# Minibinder variants against an ACT domain-containing protein

The target is an ACT domain-containing protein from Actinomycetes.

Target sequence: MSETDPRPATDSDGPETVQTVVPSAAPSDRAAGEIDQDPGWVVVVRTADRSGVVTQLAGVFSTRGVNVDSIATGVPGAGMADVTLTFRASERRCRQLARSVERLASVREVVVRSDDDPRVHAAAVIIMAPGEGFIPDPSLVLRWSGDTAQGEPLLAEGPYDSVRRLVNAASDRALTTGVVLSAF

Starting binder sequence: SEEKEEELAQYVLDQLQAYYKIIKKRYAEKKSEESQHRFQIWKIALKAQVENYIEKHPKAAERFKDFLELLN

Modelled complex:
């Protein structure tokens, strides 16, 4: 697609098969819902160079001292971004980061939304250990199915923030989880 | 133990294969563009789950090989 100089590039859409699994915060000092946390953001990037851009993105964030919560590559041509990245930062720092990403030569387009933006949706699959029951918090706004105690996978879809909270609640007992953006 | 780990890996594969059958019936057999898009999204989620599991349990990779190929 066209070059990004005057505006973010648009090349291919869609996330790769790689996970947007919020790392179980293994590197983070997170407790979901901790008060002084910076706002969360979801960034989608379209690029001409998927493999190179991930390294460049890591460098931009590292230079500014902002931890990346997750980064995943998209499926070419699936209508989603080439790379999806999540992080926490003040709104001002988020704008600075977005500008830095836009200037990367391989980046054709950057769109940033708050992780609680109602347009941002995700789908998740959660596999629990055999016999382990898990019921989503009924206050979460999402659709789900699956009786994990009976050996069914738990499937969930809804606003990204709800899905992220669900996955976080299951993560220390799950055998595996997988999350993908389903709308942006 | 190694025997437990292999049993858990097979359990995970069985669960993911069961889920794949569900999404295929629900989305892949319908002709609408939206259904086909949803099928692709869920296939990506399945692939991510397999990849996450293999990352934590590298010995299981061979067990998932055919299923990963199916998801491509």
């Amino acid at each position: 697609m066209s070059e990004t100089d005057p505006r973010p590039a648009t090349d291919s859409d869609g996330p790769e098969t790689v996970q947007t699994v919020v790392p179980s915060a293994a590197p983070s000092d997170r407790a979901a819902g901790e008060i002084d946390q910076d706002p969360g953001w979801v960034v989608v990037v379209r690029t001409a160079d998927r493999s190179g851009v991930v390294t460049q993105l890591a460098g931009v964030f590292s230079t500014r001292g902002v931890n990346v919560d997750s980064i995943a590559t998209g499926v070419p041509g699936a209508g989603m971004a080439d790379v999806t990245l999540t992080f926490r930062a003040s709104e001002r720092r988020c704008r600075q980061l977005a500008r830095s990403v836009e200037r990367l030569a391989s980046v054709r387009e950057v769109v940033v939304r708050s992780d609680d933006d109602p347009r941002v949706h995700a789908a998740a699959v959660i596999i629990m250990a055999p016999g382990e029951g898990f019921i989503p918090d009924p206050s979460l706004v999402l659709r789900w199915s699956g009786d994990t105690a009976q050996g069914e996978p738990l499937l969930a879809e809804g606003p990204y923030d709800s899905v992220r909270r669900l996955v976080n609640a299951a993560s220390d007992r799950a055998l595996t989880t997988g999350v993908v953006l389903s709308a942006f | 133990s190694e025997e437990k780990e292999e049993e858990l890996a097979q359990y995970v594969l069985d669960q993911l294969q069961a889920y794949y059958k569900i999404i295929k019936k629900r989305y892949a057999e319908k002709k609408s563009e939206e259904s086909q898009h949803r099928f692709q999204i869920w296939k990506i989620a399945l692939k991510a789950q397999v990849e996450n599991y293999i990352e934590k349990h590298p010995k299981a990779a061979e067990r998932f090989k055919d299923f990963l190929e199916l998801l491509n």

All structures and binding effects below are computed predictions, not measurements.

Step 1. If Y11T is introduced into the starting binder, binding is predicted to weaken. Y11, on helix 1, lies against target P130 and L175, and with threonine there the binder cannot be placed reliably. The shorter side chain probably gives up nonpolar contact that this version of the binder depends on. The starting design remains the incumbent, the best so far.

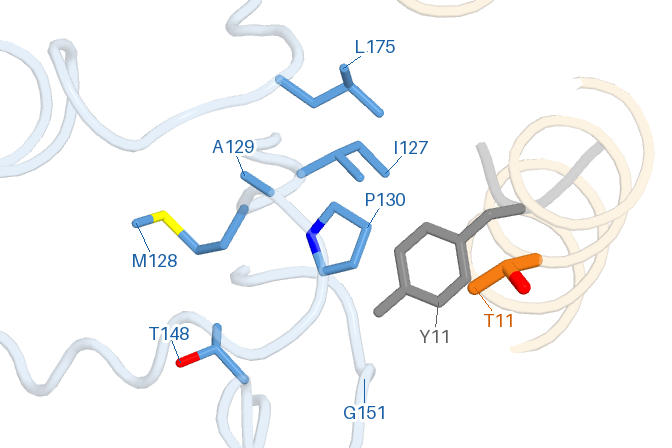
Y11T, with the old side chain in gray, the new one in orange, and target residues including P130 and L175 in blue. In every panel, a dashed line is a polar contact in that particular model; the discussion ignores those that don't recur across predictions.

Step 2. For L8M, predicted binding moves in neither direction. L8, on helix 1, contacts target P130 and L175, whereas methionine keeps only L175 as the binder shifts. One hydrophobic side chain appears to stand in adequately for another, and L8 is retained.

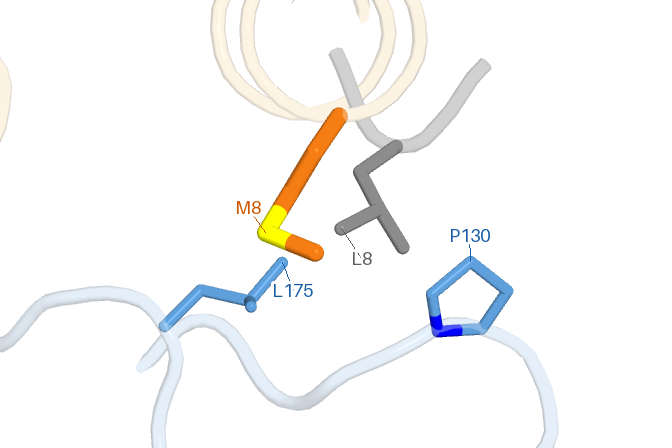
L8M beside target P130 and L175.

Step 3. With R38E and I41K together, predicted affinity declines from the incumbent. On helix 2, R38 forms a salt bridge with target E157, and I41 rests against target S182. The variant has no well-defined binding mode. Glutamate would be expected to repel E157, and lysine puts a charge at a packing position, but their effects cannot be separated. Neither is kept.

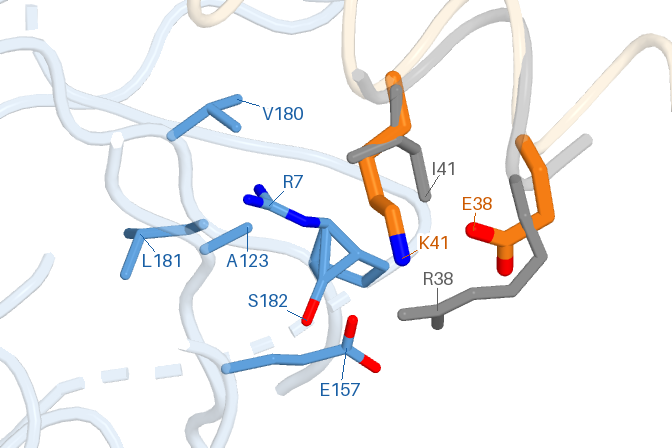
R38E and I41K, with target residues including E157, V180 and S182.

Step 4. In the V12S variant, the modelled interaction is weakened. V12, on helix 1, touches target L175, and the serine variant yields no dependable complex. A small polar side chain is probably a poor partner for that leucine. V12 stays.

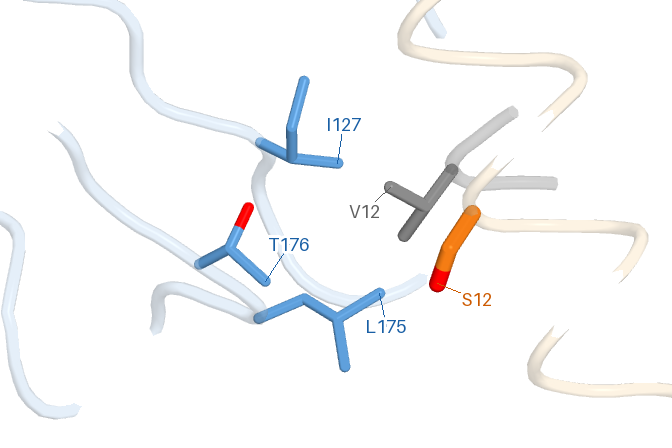
V12S near target I127, L175 and T176.

Step 5. If Y11M is introduced, binding is expected to weaken. With the tyrosine ring gone from target P130 and L175, the binder's placement again becomes uncertain. Both methionine and threonine fall short, which suggests that in the starting design the ring supplies something that hydrophobicity alone does not. The incumbent stands.

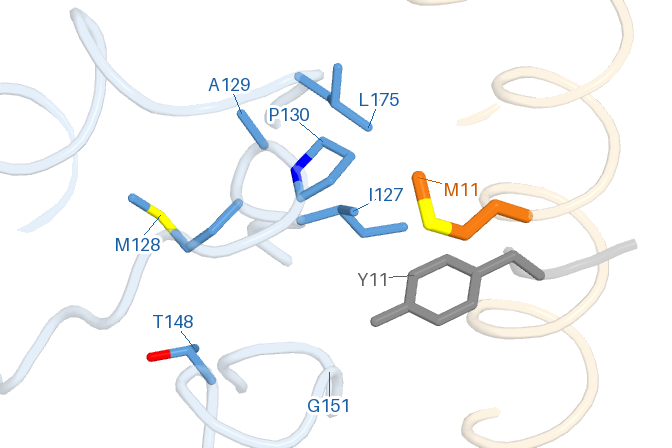
Y11M, with target residues including P130, G151 and L175.

Step 6. For A48I, the direction of predicted binding is upward. A48, on helix 2, contacts target Q19, while isoleucine reaches target T20 in a loop and G178 in a strand. Glycine has no side chain, so a larger nonpolar group may fill the space above it.

The binder also shifts. Its V12, Y19 and L46 gain contacts with target I127, E152 and V125, respectively, while Y19 leaves target V125 and Q49 leaves target G178. Some of the benefit may come from this rearrangement. The A48I variant becomes the incumbent.

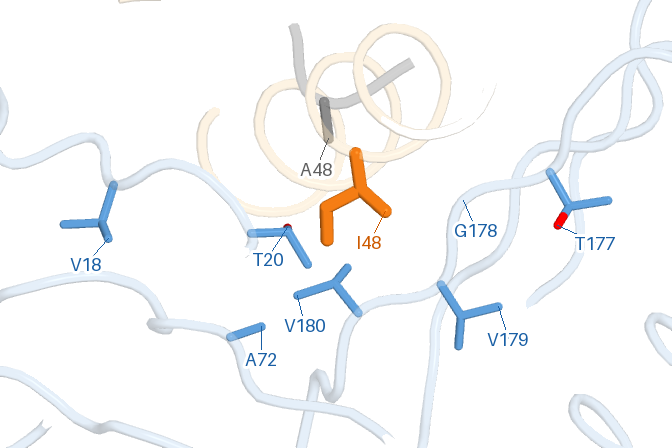
A48I among target residues including T20, G178 and V180.

Step 7. With Y19F and Q49A together, predicted affinity shows a large improvement over the incumbent. Y19, on helix 1, hydrogen bonds to target E152 and lies against E152, P153 and L155. Phenylalanine lacks the hydroxyl and settles against the nonpolar target residues V125 and L155. Q49, on helix 2, hydrogen bonds to the backbone of target V125 and T176, and also contacts I127 and T177. Alanine keeps only the hydrogen bond from its own backbone to T176.

As the binder repositions, its H37 meets target P76, V12 parts from target I127, and W42 and L46 part from target V125. The gain thus comes despite lost hydrogen bonds. Alanine may let the helix sit more comfortably on the strands, and phenylalanine may better suit the hydrophobic patch, but neither mutation is tested alone. Both are carried forward with A48I.

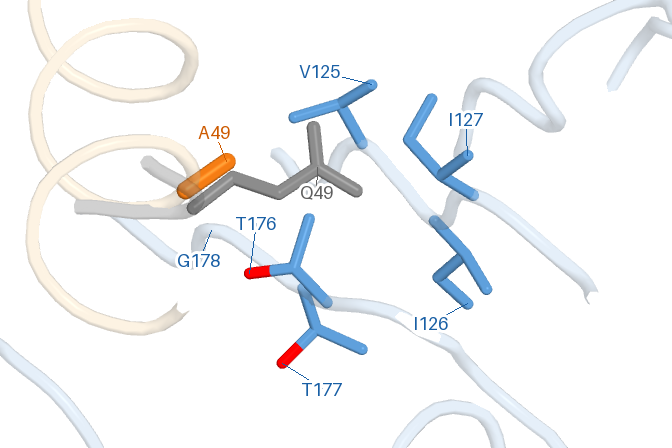
Q49A, with target residues including V125, I127 and T176.

Step 8. In the variant with Y11F and H37I, the computed interaction is preserved. Phenylalanine keeps the tyrosine's contacts with target P130 and L175 and adds G151 as the binder moves. On helix 2, H37 contacts target P76, whereas isoleucine only grazes P76 and G77. Neither the hydroxyl nor the histidine ring seems essential, although opposing effects could cancel. Neither mutation is adopted.

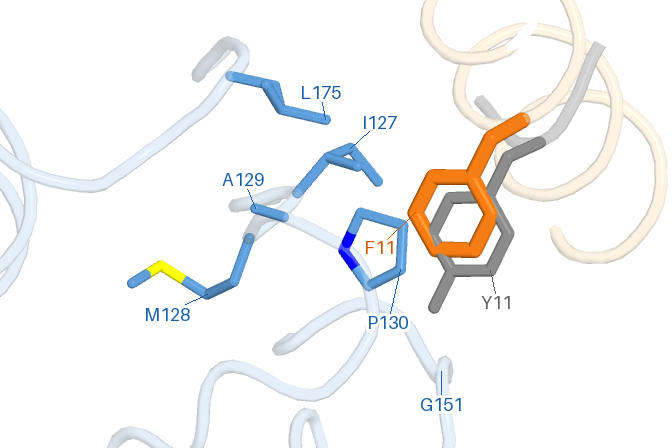
Y11F, with target residues including P130, G151 and L175.

Step 9. If Y11S and A18K are introduced into helix 1, binding is predicted to stay about the same. Serine retains target P130 but loses L175. A18 has no persistent contact, and lysine merely brushes target G151, E152 and P153. In the shifted complex, binder V12 regains target I127, L8 loses target P130, and Q15 moves its hydrogen bond from the backbone of target G151 to that of M128.

Removing the ring is tolerated here, unlike in steps 1 and 5, possibly because the mutations adopted since then reduce reliance on it. The incumbent is unchanged.

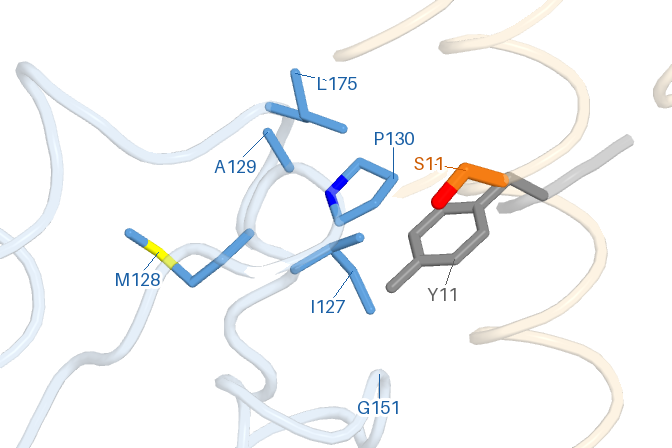
Y11S, with target residues including M128, P130 and L175.

Step 10. For Q15R with I44L, predicted binding stays level. On helix 1, arginine preserves the hydrogen bond from Q15 to the backbone of target G151 but gives up packing against I127 and P153. On helix 2, leucine keeps the contact of I44 with target V180 and adds V75. Binder Q40 and I41 also pick up target P76 and V180, respectively. Gains and losses may offset each other, and the pair is set aside.

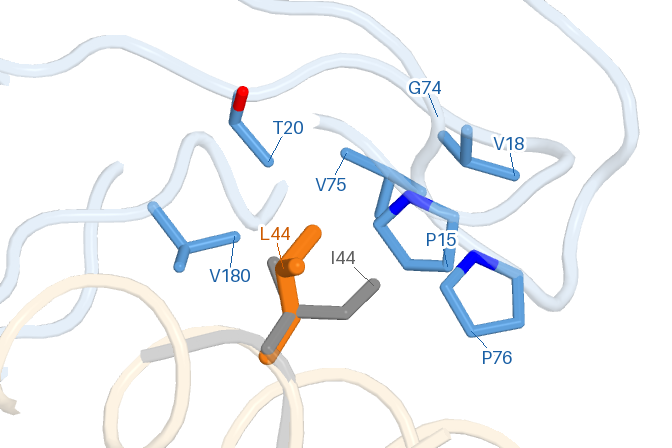
I44L, with target residues including V75, P76 and V180.

Step 11. With I48F, predicted affinity shows no real departure from the incumbent. Isoleucine covers target G178, whereas phenylalanine lies against target A72 and V179. Together with step 6, this suggests that position 48 benefits from nonpolar bulk without requiring one exact shape. I48 is kept.

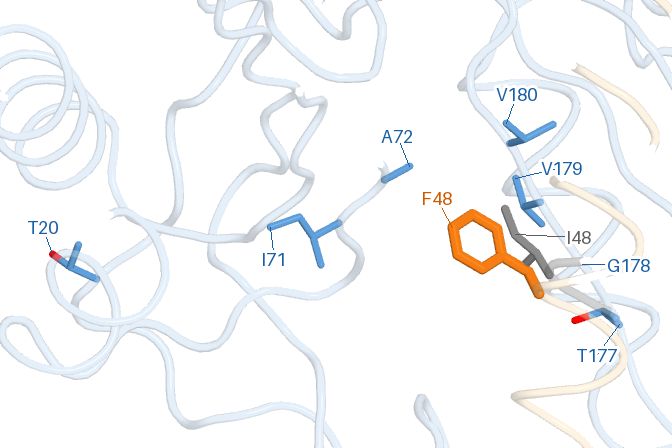
I48F, with target residues including A72, G178 and V179.

Step 12. In the Y11E variant, the modelled interaction is maintained. The binder shifts, and glutamate gives up the tyrosine's contacts with target P130 and L175, only skimming G151. This single mutation supports the inference from step 9 that the ring matters in the starting design but is dispensable once the interface improves elsewhere. Y11 stays.

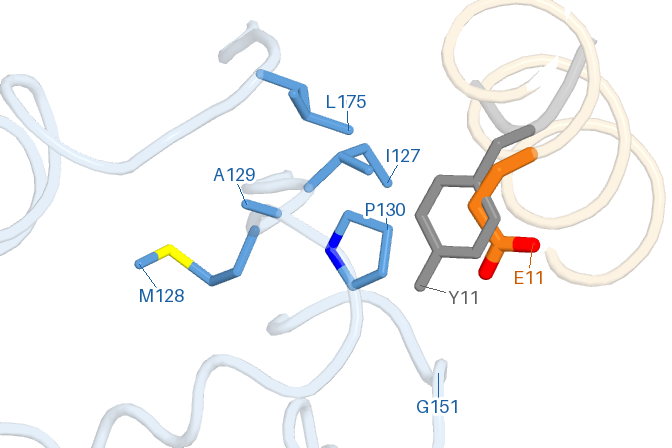
Y11E, with target residues including P130, G151 and L175.

Step 13. If A45F is introduced, binding is predicted to weaken greatly. A45, on helix 2, sits against target V180, and the phenylalanine variant cannot be positioned with any certainty. A large, rigid ring probably does not fit between the helix and the target's strands. The mutation is rejected.

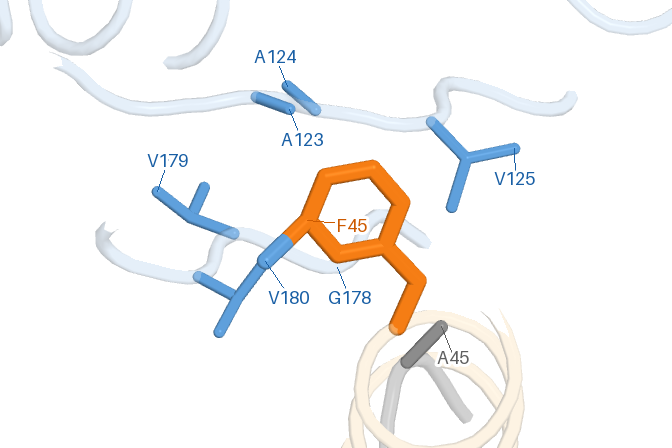
A45F, with target residues including A123, V125 and V180.

Step 14. For A45L, predicted binding shows no clear change. Alanine contacts only target V180, whereas leucine also reaches A123, A124, V125, G178 and V179. Binder V12 gains target I127, but H37 loses target P76 and W42 loses target A124. Leucine, smaller and more adaptable than phenylalanine, apparently fits, although its wider contact brings no net benefit. A45 is retained.

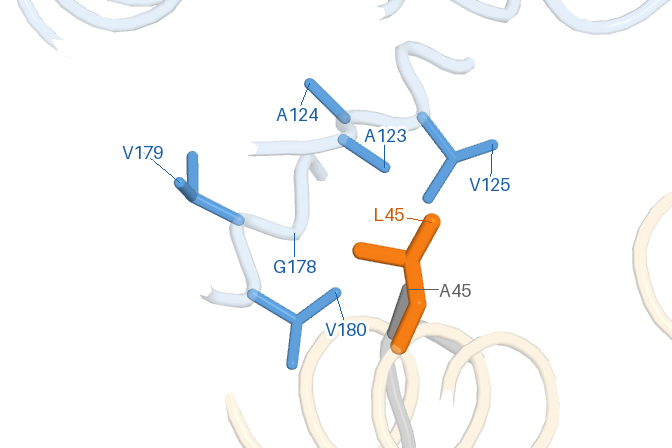
A45L, with target residues including A124, V125 and V180.

Step 15. With L8M, now made in the improved binder, predicted affinity is on a par with the incumbent. Methionine keeps the leucine's contacts with both target P130 and L175. As in step 2, the two side chains seem interchangeable, and L8 stays.

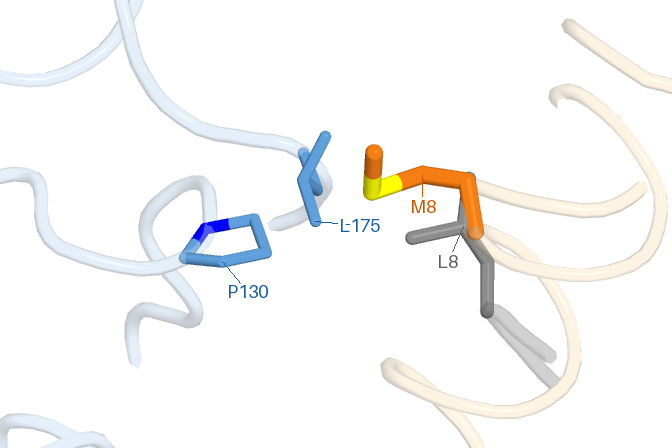
L8M alongside target P130 and L175.

Step 16. In the variant with N52H and Y53T, both on helix 2, the computed interaction is preserved. Histidine reproduces the asparagine's hydrogen bond to the backbone of target T177. Y53 lies against target L175 and T176 and bonds to T176 through its own backbone. Threonine loses that packing but still hydrogen bonds to T176 as the binder shifts. Continued bonding along this strand may explain the tolerance. Neither mutation is kept.

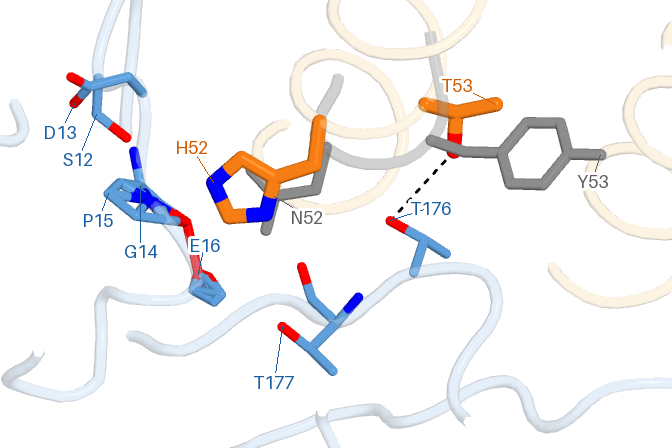
N52H and Y53T, with target residues including T176 and T177.

Step 17. If H37R is introduced, binding is expected to remain about the same. The histidine's contact with target P76 gives way to a hydrogen bond from the longer arginine to the backbone of target S182. The exchange appears roughly even, and the incumbent stands.

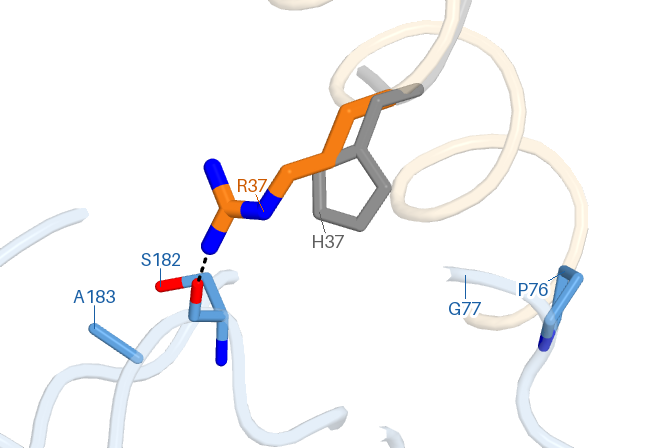
H37R near target P76, G77, S182 and A183.

The best design overall is the step 7 variant, which carries Y19F, A48I and Q49A. It is predicted to bind far better than the starting design, and its interface is modelled with confidence.

Final binder sequence: SEEKEEELAQYVLDQLQAFYKIIKKRYAEKKSEESQHRFQIWKIALKIAVENYIEKHPKAAERFKDFLELLN

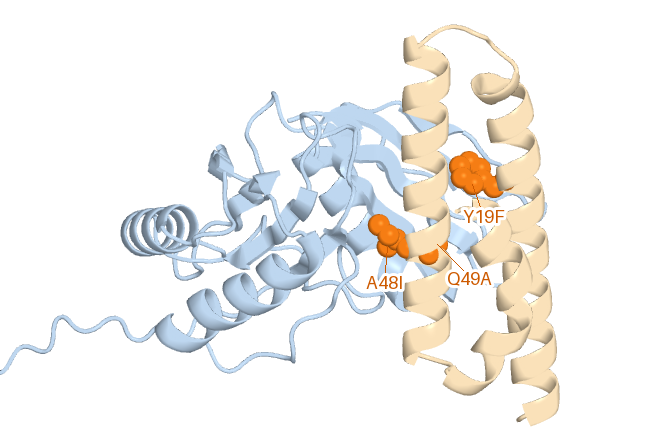
The final complex, with the target in pale blue, the binder in pale orange, and the side chains changed by Y19F, A48I and Q49A as orange spheres.

The predictions favor a binder that covers the target's strands with nonpolar side chains of suitable size. Binder position 48 prefers isoleucine or phenylalanine near target G178 and V179. F19, against target V125 and L155, is favored in combination with a small A49. Position 45, facing target V180, accepts alanine or leucine. Binder V12 against target L175 appears to need nonpolar character, at least in the starting design. Binder L16 and W42 also line the strands but are untested.

Hydrogen bonds run from binder positions 49, 52, 53 and 56 to the target strand from L175 to T177, and from binder Q15 to target G151, while binder R38 pairs with target E157. Binder positions 8 and 37 tolerate the substitutions tried, whereas position 11 tolerates losing its ring only in the improved design. The predictions argue against phenylalanine at binder position 45, serine at 12, and glutamate at 38 combined with lysine at 41.